The target was a DEAD/DEAH box helicase from Enterobacteriaceae, possibly just one domain of the protein, and the binder was a nanobody.

Target sequence: MNQRRKVITYVDAICGSGKSTTLQHYIKSSLLTNSEAIPPRFLLVMPTHELCGQVREELEQRRRVKSYHVDTETEAVNLLISTLEYDFQHSVIICTHQCFIHYCYRAALETELQNLLRNFSIFVDE

Starting nanobody: QVQLVESGGGLVQAGGSLRLSCAVSGRTVSTLIMGWFRQAPGKEREFVAGISRYADITYVADSAKGRFTISRDNAKNSVYLQMDSLKPEDTALYYCAANTRFRRGPPTEPSDYDYWGQGTQVTVSS

Predicted structure:
């Protein structure tokens, strides 16, 4: 394989604990088997702040995966931008649908923002 | 159009502290990725610390981790480098740098920055 590609992966699955557990296991396995100099990074898009927090806790406590939840009502898009661009301490970034939708509207106007996602695998949980 | 002016350098004994300042004009500092670099005689310019736009997400080079802290004061449109537990090997010309564009990956190379100050000398005596 001789090209890098932007990867946007959507997960449209029926509600249930098996889906979240499978995704978390996939993330952990990808991090454990990574042989590249630049580790894989993940953006998880969840319906609510409550679920974002729950997934963050599970990744940290049960999987030992460093993860960050964009947990703010004010200027959430700016915090997401800053985190995508500059937070290299967390393998997983987690935000709500609302935050991600607003990011996308802004990226349609400021197309350079789309470059921030090039190295992320993006999972949207409905 | 961005201008950067460093200050606060000087002579200090090993184990001492200095605080460097970088005054930013031409643009609001919170919209810039800011960084500090240093260059010892005969060596290449090396990254010391950086701070994200918008939020205060920071990254500090391994050689300075635990000793140096970067911060931003939006009211004064300035960035600071607090240097504690200084060592003779910290002796260098210190530069403030700014990046106006969105980038992927850690902005730890001089080529990642568009604007530069003229530098302030830090000399640590043994």

The site centred on a target helix running from Asn78 to Tyr86, the loop after it, and a helical patch around Leu113 and Leu116. The nanobody's CDR2 lay along the first helix, while CDR3 reached the leucines and Phe88. Numbering is sequential along each chain and follows no antibody scheme. All structures and binding outcomes were computed, and none was checked by experiment. Each variant was made from, and compared with, the best design so far, called the baseline.

The first variant, G105S, was predicted to bind much more weakly. Gly105 in CDR3 had only grazed the target's Glu85 and Phe88, yet with serine no reliable complex emerged. Such faint contacts did not explain the loss, though this loop may have needed glycine's backbone freedom.

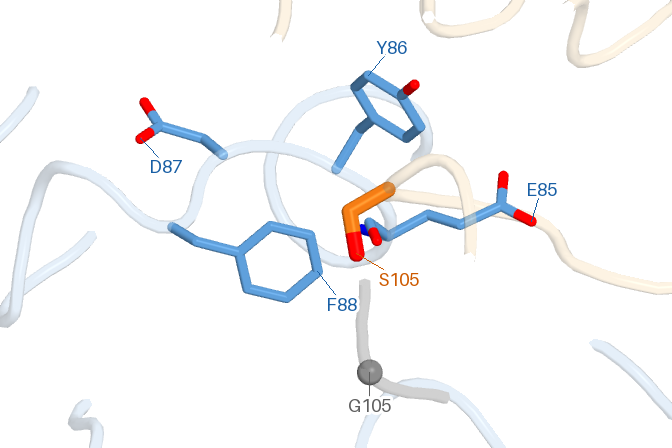
G105S overlaid on the baseline pose near target Glu85, Tyr86 and Phe88, with the old side chain gray, the new one orange and target residues blue. These views use one predicted model apiece and draw its polar contacts as dashes; the text goes by what most predictions agree on, which may be fewer bonds.

R103K/G105E was expected to reduce affinity sharply. The binder's Arg103 had hydrogen-bonded to target Glu85 through its backbone, which lysine could in principle also do. Glutamate at 105 may have brought a negative charge too near Glu85, but the pose was uncertain and the mutations could not be separated.

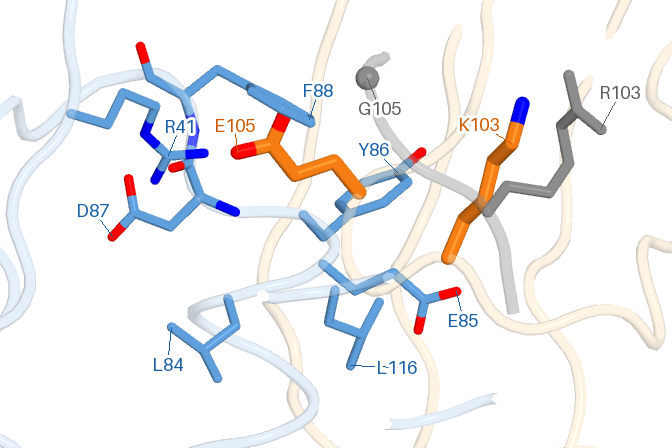
R103K/G105E overlaid on the baseline pose, with target Arg41, Glu85 and Phe88.

With F102Y/G105E, the modelled interaction also became far weaker. Phe102 in CDR3 had rested on the target's hydrophobic Ile81, Leu113 and Leu116, and the variant could not be placed with confidence. The glutamate shared with the previous variant was a suspect, although tyrosine's added hydroxyl was not ruled out.

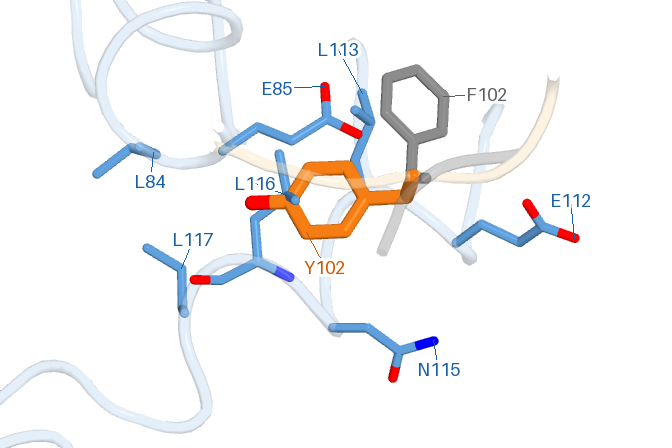
F102Y overlaid on the baseline pose beside target Glu112, Leu113 and Leu116.

F102I left predicted affinity about unchanged. Isoleucine kept the target's Leu113 and Leu116 and traded Ile81 for Glu112, suggesting that this patch needed hydrophobic bulk more than an aromatic ring. The baseline kept phenylalanine.

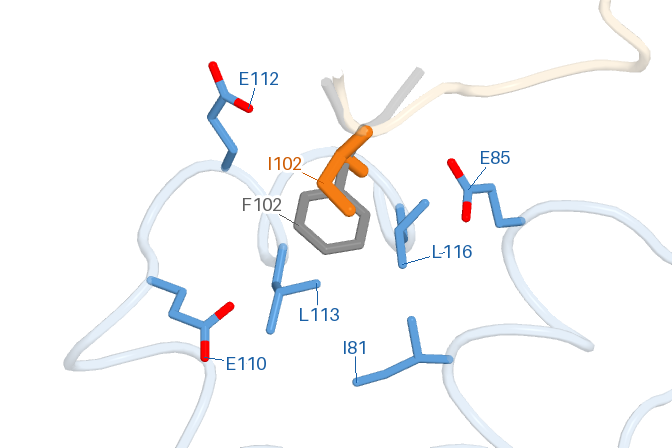
F102I among target Ile81, Glu112, Leu113 and Leu116.

Y54H made the nanobody less likely to bind, by the model. Tyr54 in CDR2 had lain against the target's Asn78 and Ile81 and hydrogen-bonded to the target's Arg106. Histidine gave no dependable pose, perhaps because its shorter, more polar side chain could not both cover Ile81 and reach the arginine.

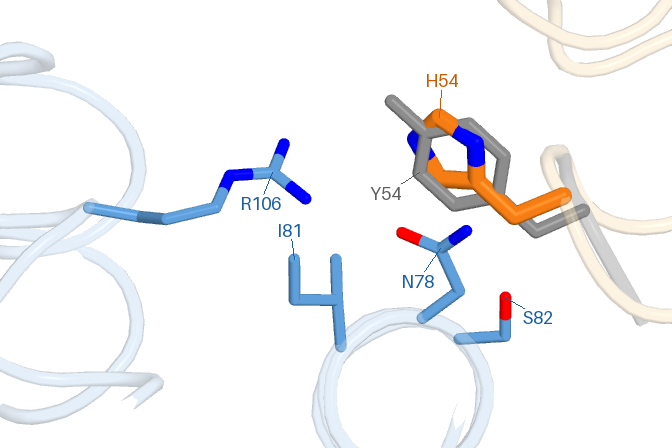
Y54H with target Asn78, Ile81 and Arg106.

S52P was predicted to weaken binding greatly. Ser52 in CDR2 had sat against target Tyr86, flanked by residues whose backbones bonded to the same helix. Proline restricts the backbone and lacks an amide hydrogen, so it may have distorted this stretch; no convincing arrangement was found.

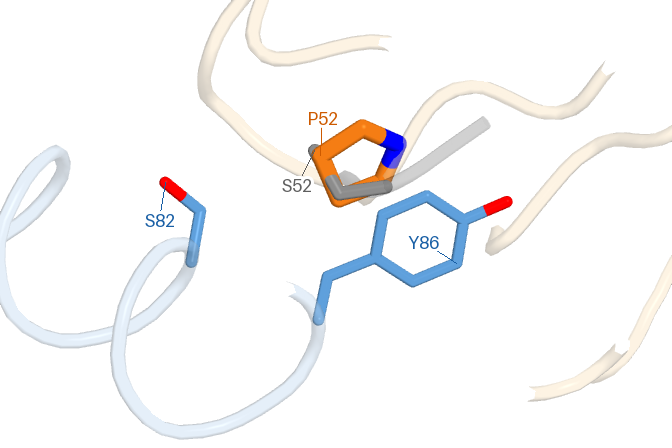
S52P next to target Ser82 and Tyr86.

A55F/P106R was expected to enhance affinity, and became the baseline. In CDR2, Ala55 had offered only a backbone hydrogen bond to target Ser82, whereas phenylalanine spread across Glu75, Asn78, Leu79 and Ser82. In CDR3, Pro106 had leaned on target Phe88, which arginine only brushed, and the binder's Ile57 lost touch with Asp87. The extra surface covered by the ring was a plausible source of the gain, but neither mutation was tested alone.

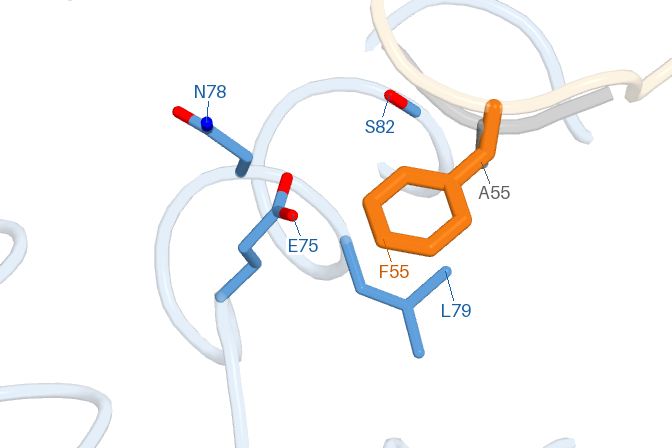
A55F with target Glu75, Asn78, Leu79 and Ser82.

I33V was predicted to bind more tightly and was carried forward. Ile33 in CDR1 had contacted target Glu85 and Tyr86, while the shorter valine met only Tyr86. The binder's Phe102 also gained a backbone hydrogen bond to target Glu112, so removing a methyl group may have let CDR3 settle more closely.

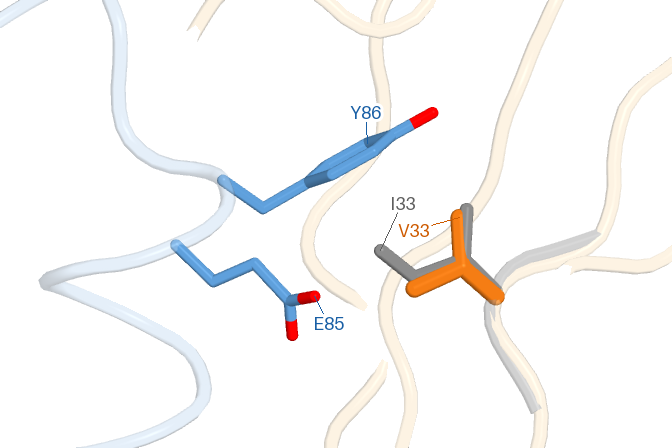
I33V beside target Glu85 and Tyr86.

With I57F, the modelled interaction got weaker. Ile57 in CDR2 had nestled against target Ser82, Thr83 and Tyr86, and phenylalanine kept these while adding Leu79 and Asp87. The contacts alone did not account for the decline, though the ring may have crowded the helix. Isoleucine stayed.

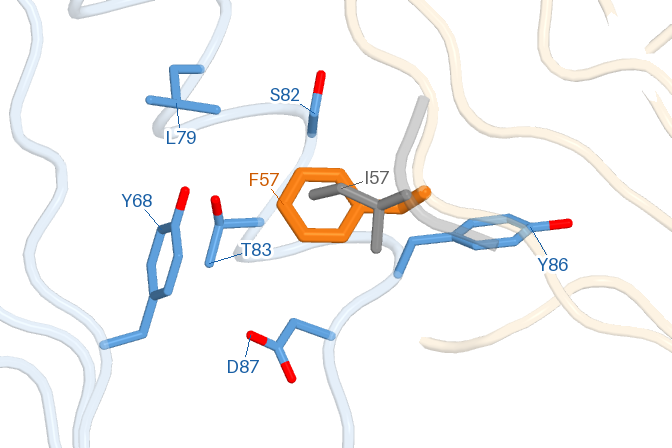
I57F with target Leu79, Ser82, Thr83, Tyr86 and Asp87.

F102Y, now on its own, made no real difference to predicted binding and was not kept. Tyrosine covered the same target residues, Ile81, Glu112, Leu113 and Leu116, while the backbone hydrogen bond moved from Glu112 to Asn115. The binder's Tyr59 also came against target Tyr86. This tolerance pointed to G105E as the problem in the earlier pair, although the baseline had since changed.

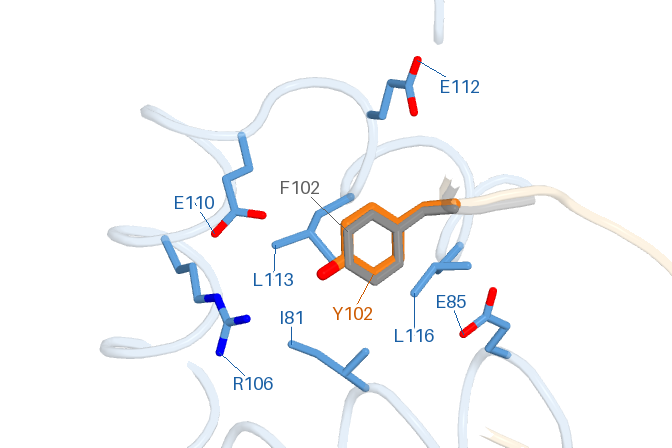
F102Y among target Ile81, Glu112, Leu113 and Leu116.

R104G made binding far less likely, by the model. In the baseline, Arg104 in CDR3 had hydrogen-bonded to the backbone of target Arg118 and lain along Arg118 and Asn119. Glycine removed the side chain and probably loosened the loop, either of which could explain why no trustworthy pose remained.

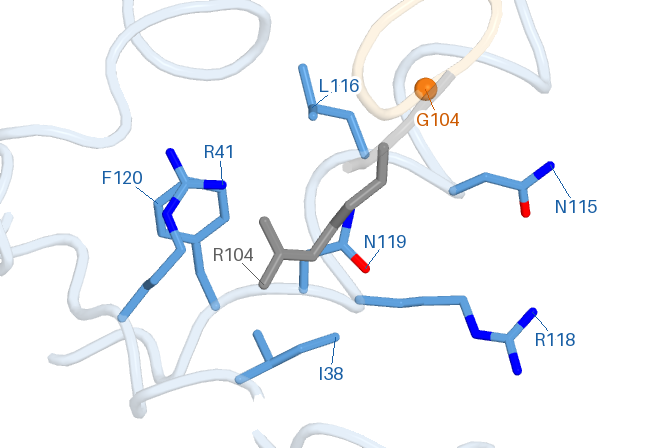
R104G near target Asn115, Arg118 and Asn119.

G105Y was expected to reduce affinity severely. Gly105 had only skimmed target Phe88, and the tyrosine variant had no well-defined placement. A large ring probably did not fit between CDR3 and the target.

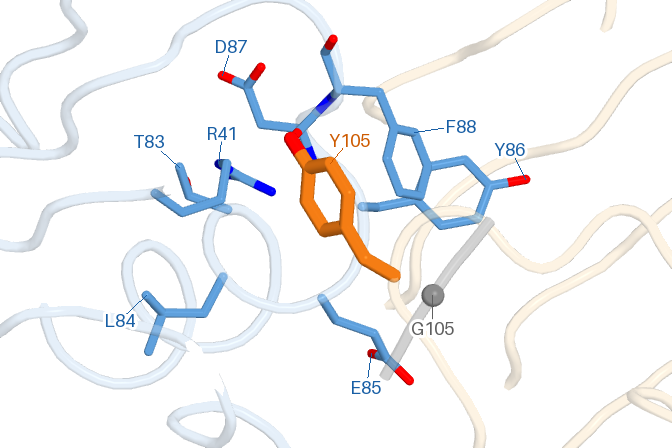
G105Y overlaid on the baseline pose, with target Arg41, Leu84, Glu85 and Phe88.

G105S, repeated on the current baseline, was predicted to bind much more tightly and was adopted. Where glycine had made little contact, serine hydrogen-bonded to target Arg41 and the backbone of Leu84, a role suited to a small hydroxyl side chain. The surroundings shifted too: the binder's Val33 met Glu85, its Tyr59 met Phe88, and its Arg106 approached the like-charged Arg41. Meanwhile, the binder's Ile51 lost its backbone bond to Tyr86, Arg104 no longer lay along Arg118, and Pro107 left Phe88.

The same mutation had had the opposite predicted effect before I33V, A55F and P106R were present. Replacing the rigid neighbouring proline may have let serine reach its partners, but no variant isolated that cause.

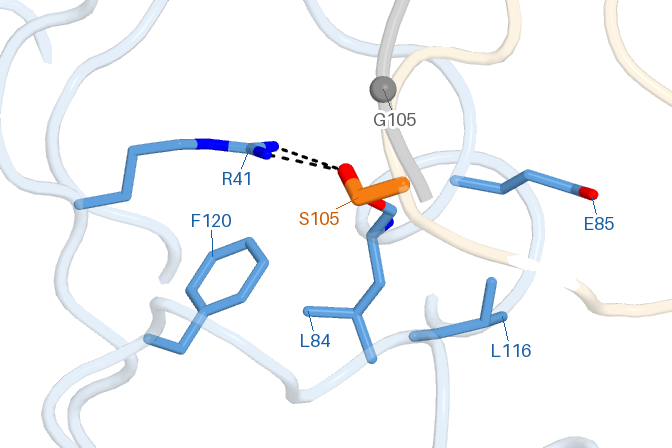
G105S with target Arg41, Leu84 and Glu85.

Y59A/R103Y made the modelled interaction much weaker. Alanine at CDR2 position 59 gave up tyrosine's contact with target Phe88 and only grazed Tyr86. Arg103 had been in faint contact with target Asn115, and tyrosine added only glancing contacts with Glu85 and Leu116. The binder's Val33 also lost Glu85. Uncovering Phe88 was a plausible cost, though either mutation could have been responsible.

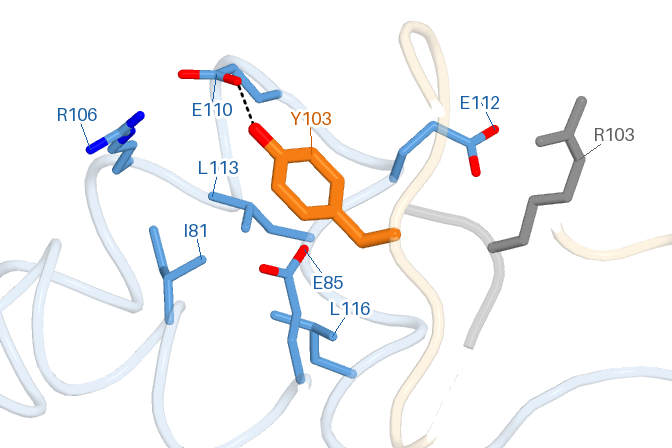
R103Y near target Glu85, Glu112 and Leu116.

Y54F/R106P was predicted to bind far more weakly. Phenylalanine lacked the hydroxyl with which Tyr54 could bond to the target's Arg106. The binder's own Arg106 had rested on target Arg41 and Phe88, bonded backbone to backbone with Glu85, and hydrogen-bonded to the backbone of Asp87. Proline could not reproduce that network and may have stiffened the loop beside Ser105. With no credible pose, the two effects could not be told apart.

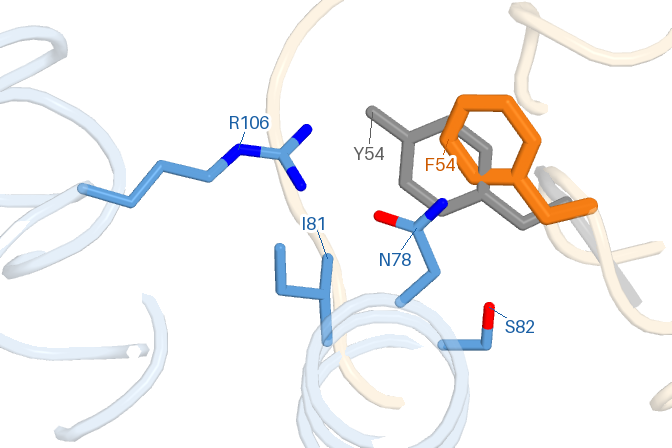
Y54F overlaid on the baseline pose, with target Asn78, Ile81 and Arg106.

The best design overall was I33V/A55F/G105S/P106R. It had a confidently modelled interface and was predicted to bind far more tightly than the starting nanobody.

Final nanobody: QVQLVESGGGLVQAGGSLRLSCAVSGRTVSTLVMGWFRQAPGKEREFVAGISRYFDITYVADSAKGRFTISRDNAKNSVYLQMDSLKPEDTALYYCAANTRFRRSRPTEPSDYDYWGQGTQVTVSS

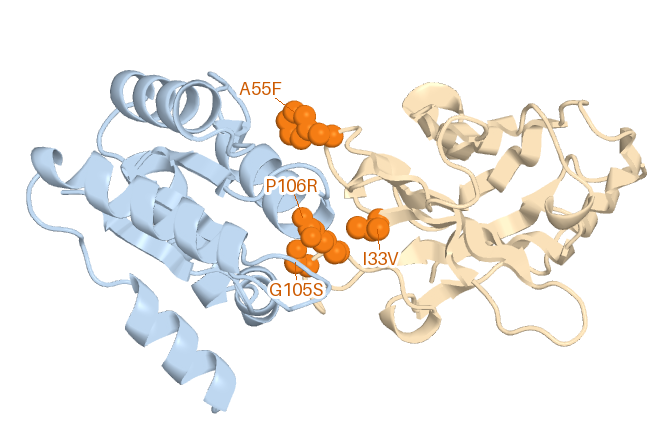
The final complex, with the target pale blue, the binder pale orange and the side chains that differ from the start as orange spheres.

The predictions favored a binder that covered the target's Asn78 to Tyr86 helix with CDR2 and held the neighbouring surface with CDR3. Along the helix, that meant a small Ser52, tyrosine at 54 reaching the target's Arg106, an aromatic ring at 55, and compact branched side chains at 33 and 57. The binder's Arg53 and Arg101 formed salt bridges with target Glu85 and Glu112, though neither was varied. Position 102 suited a largely hydrophobic side chain over the target's leucines, with phenylalanine, isoleucine and tyrosine about equal where compared. Serine at 105 was favored for bonding to target Arg41 and Leu84, but only with Val33, Phe55 and Arg106 already in the binder.

The predictions disfavored proline at 52, histidine at 54, phenylalanine at 57, glycine at 104 and tyrosine at 105. Glutamate at 105, lysine or tyrosine at 103, alanine at 59, phenylalanine at 54 and a return to proline at 106 were also suspect, but were seen only in pairs.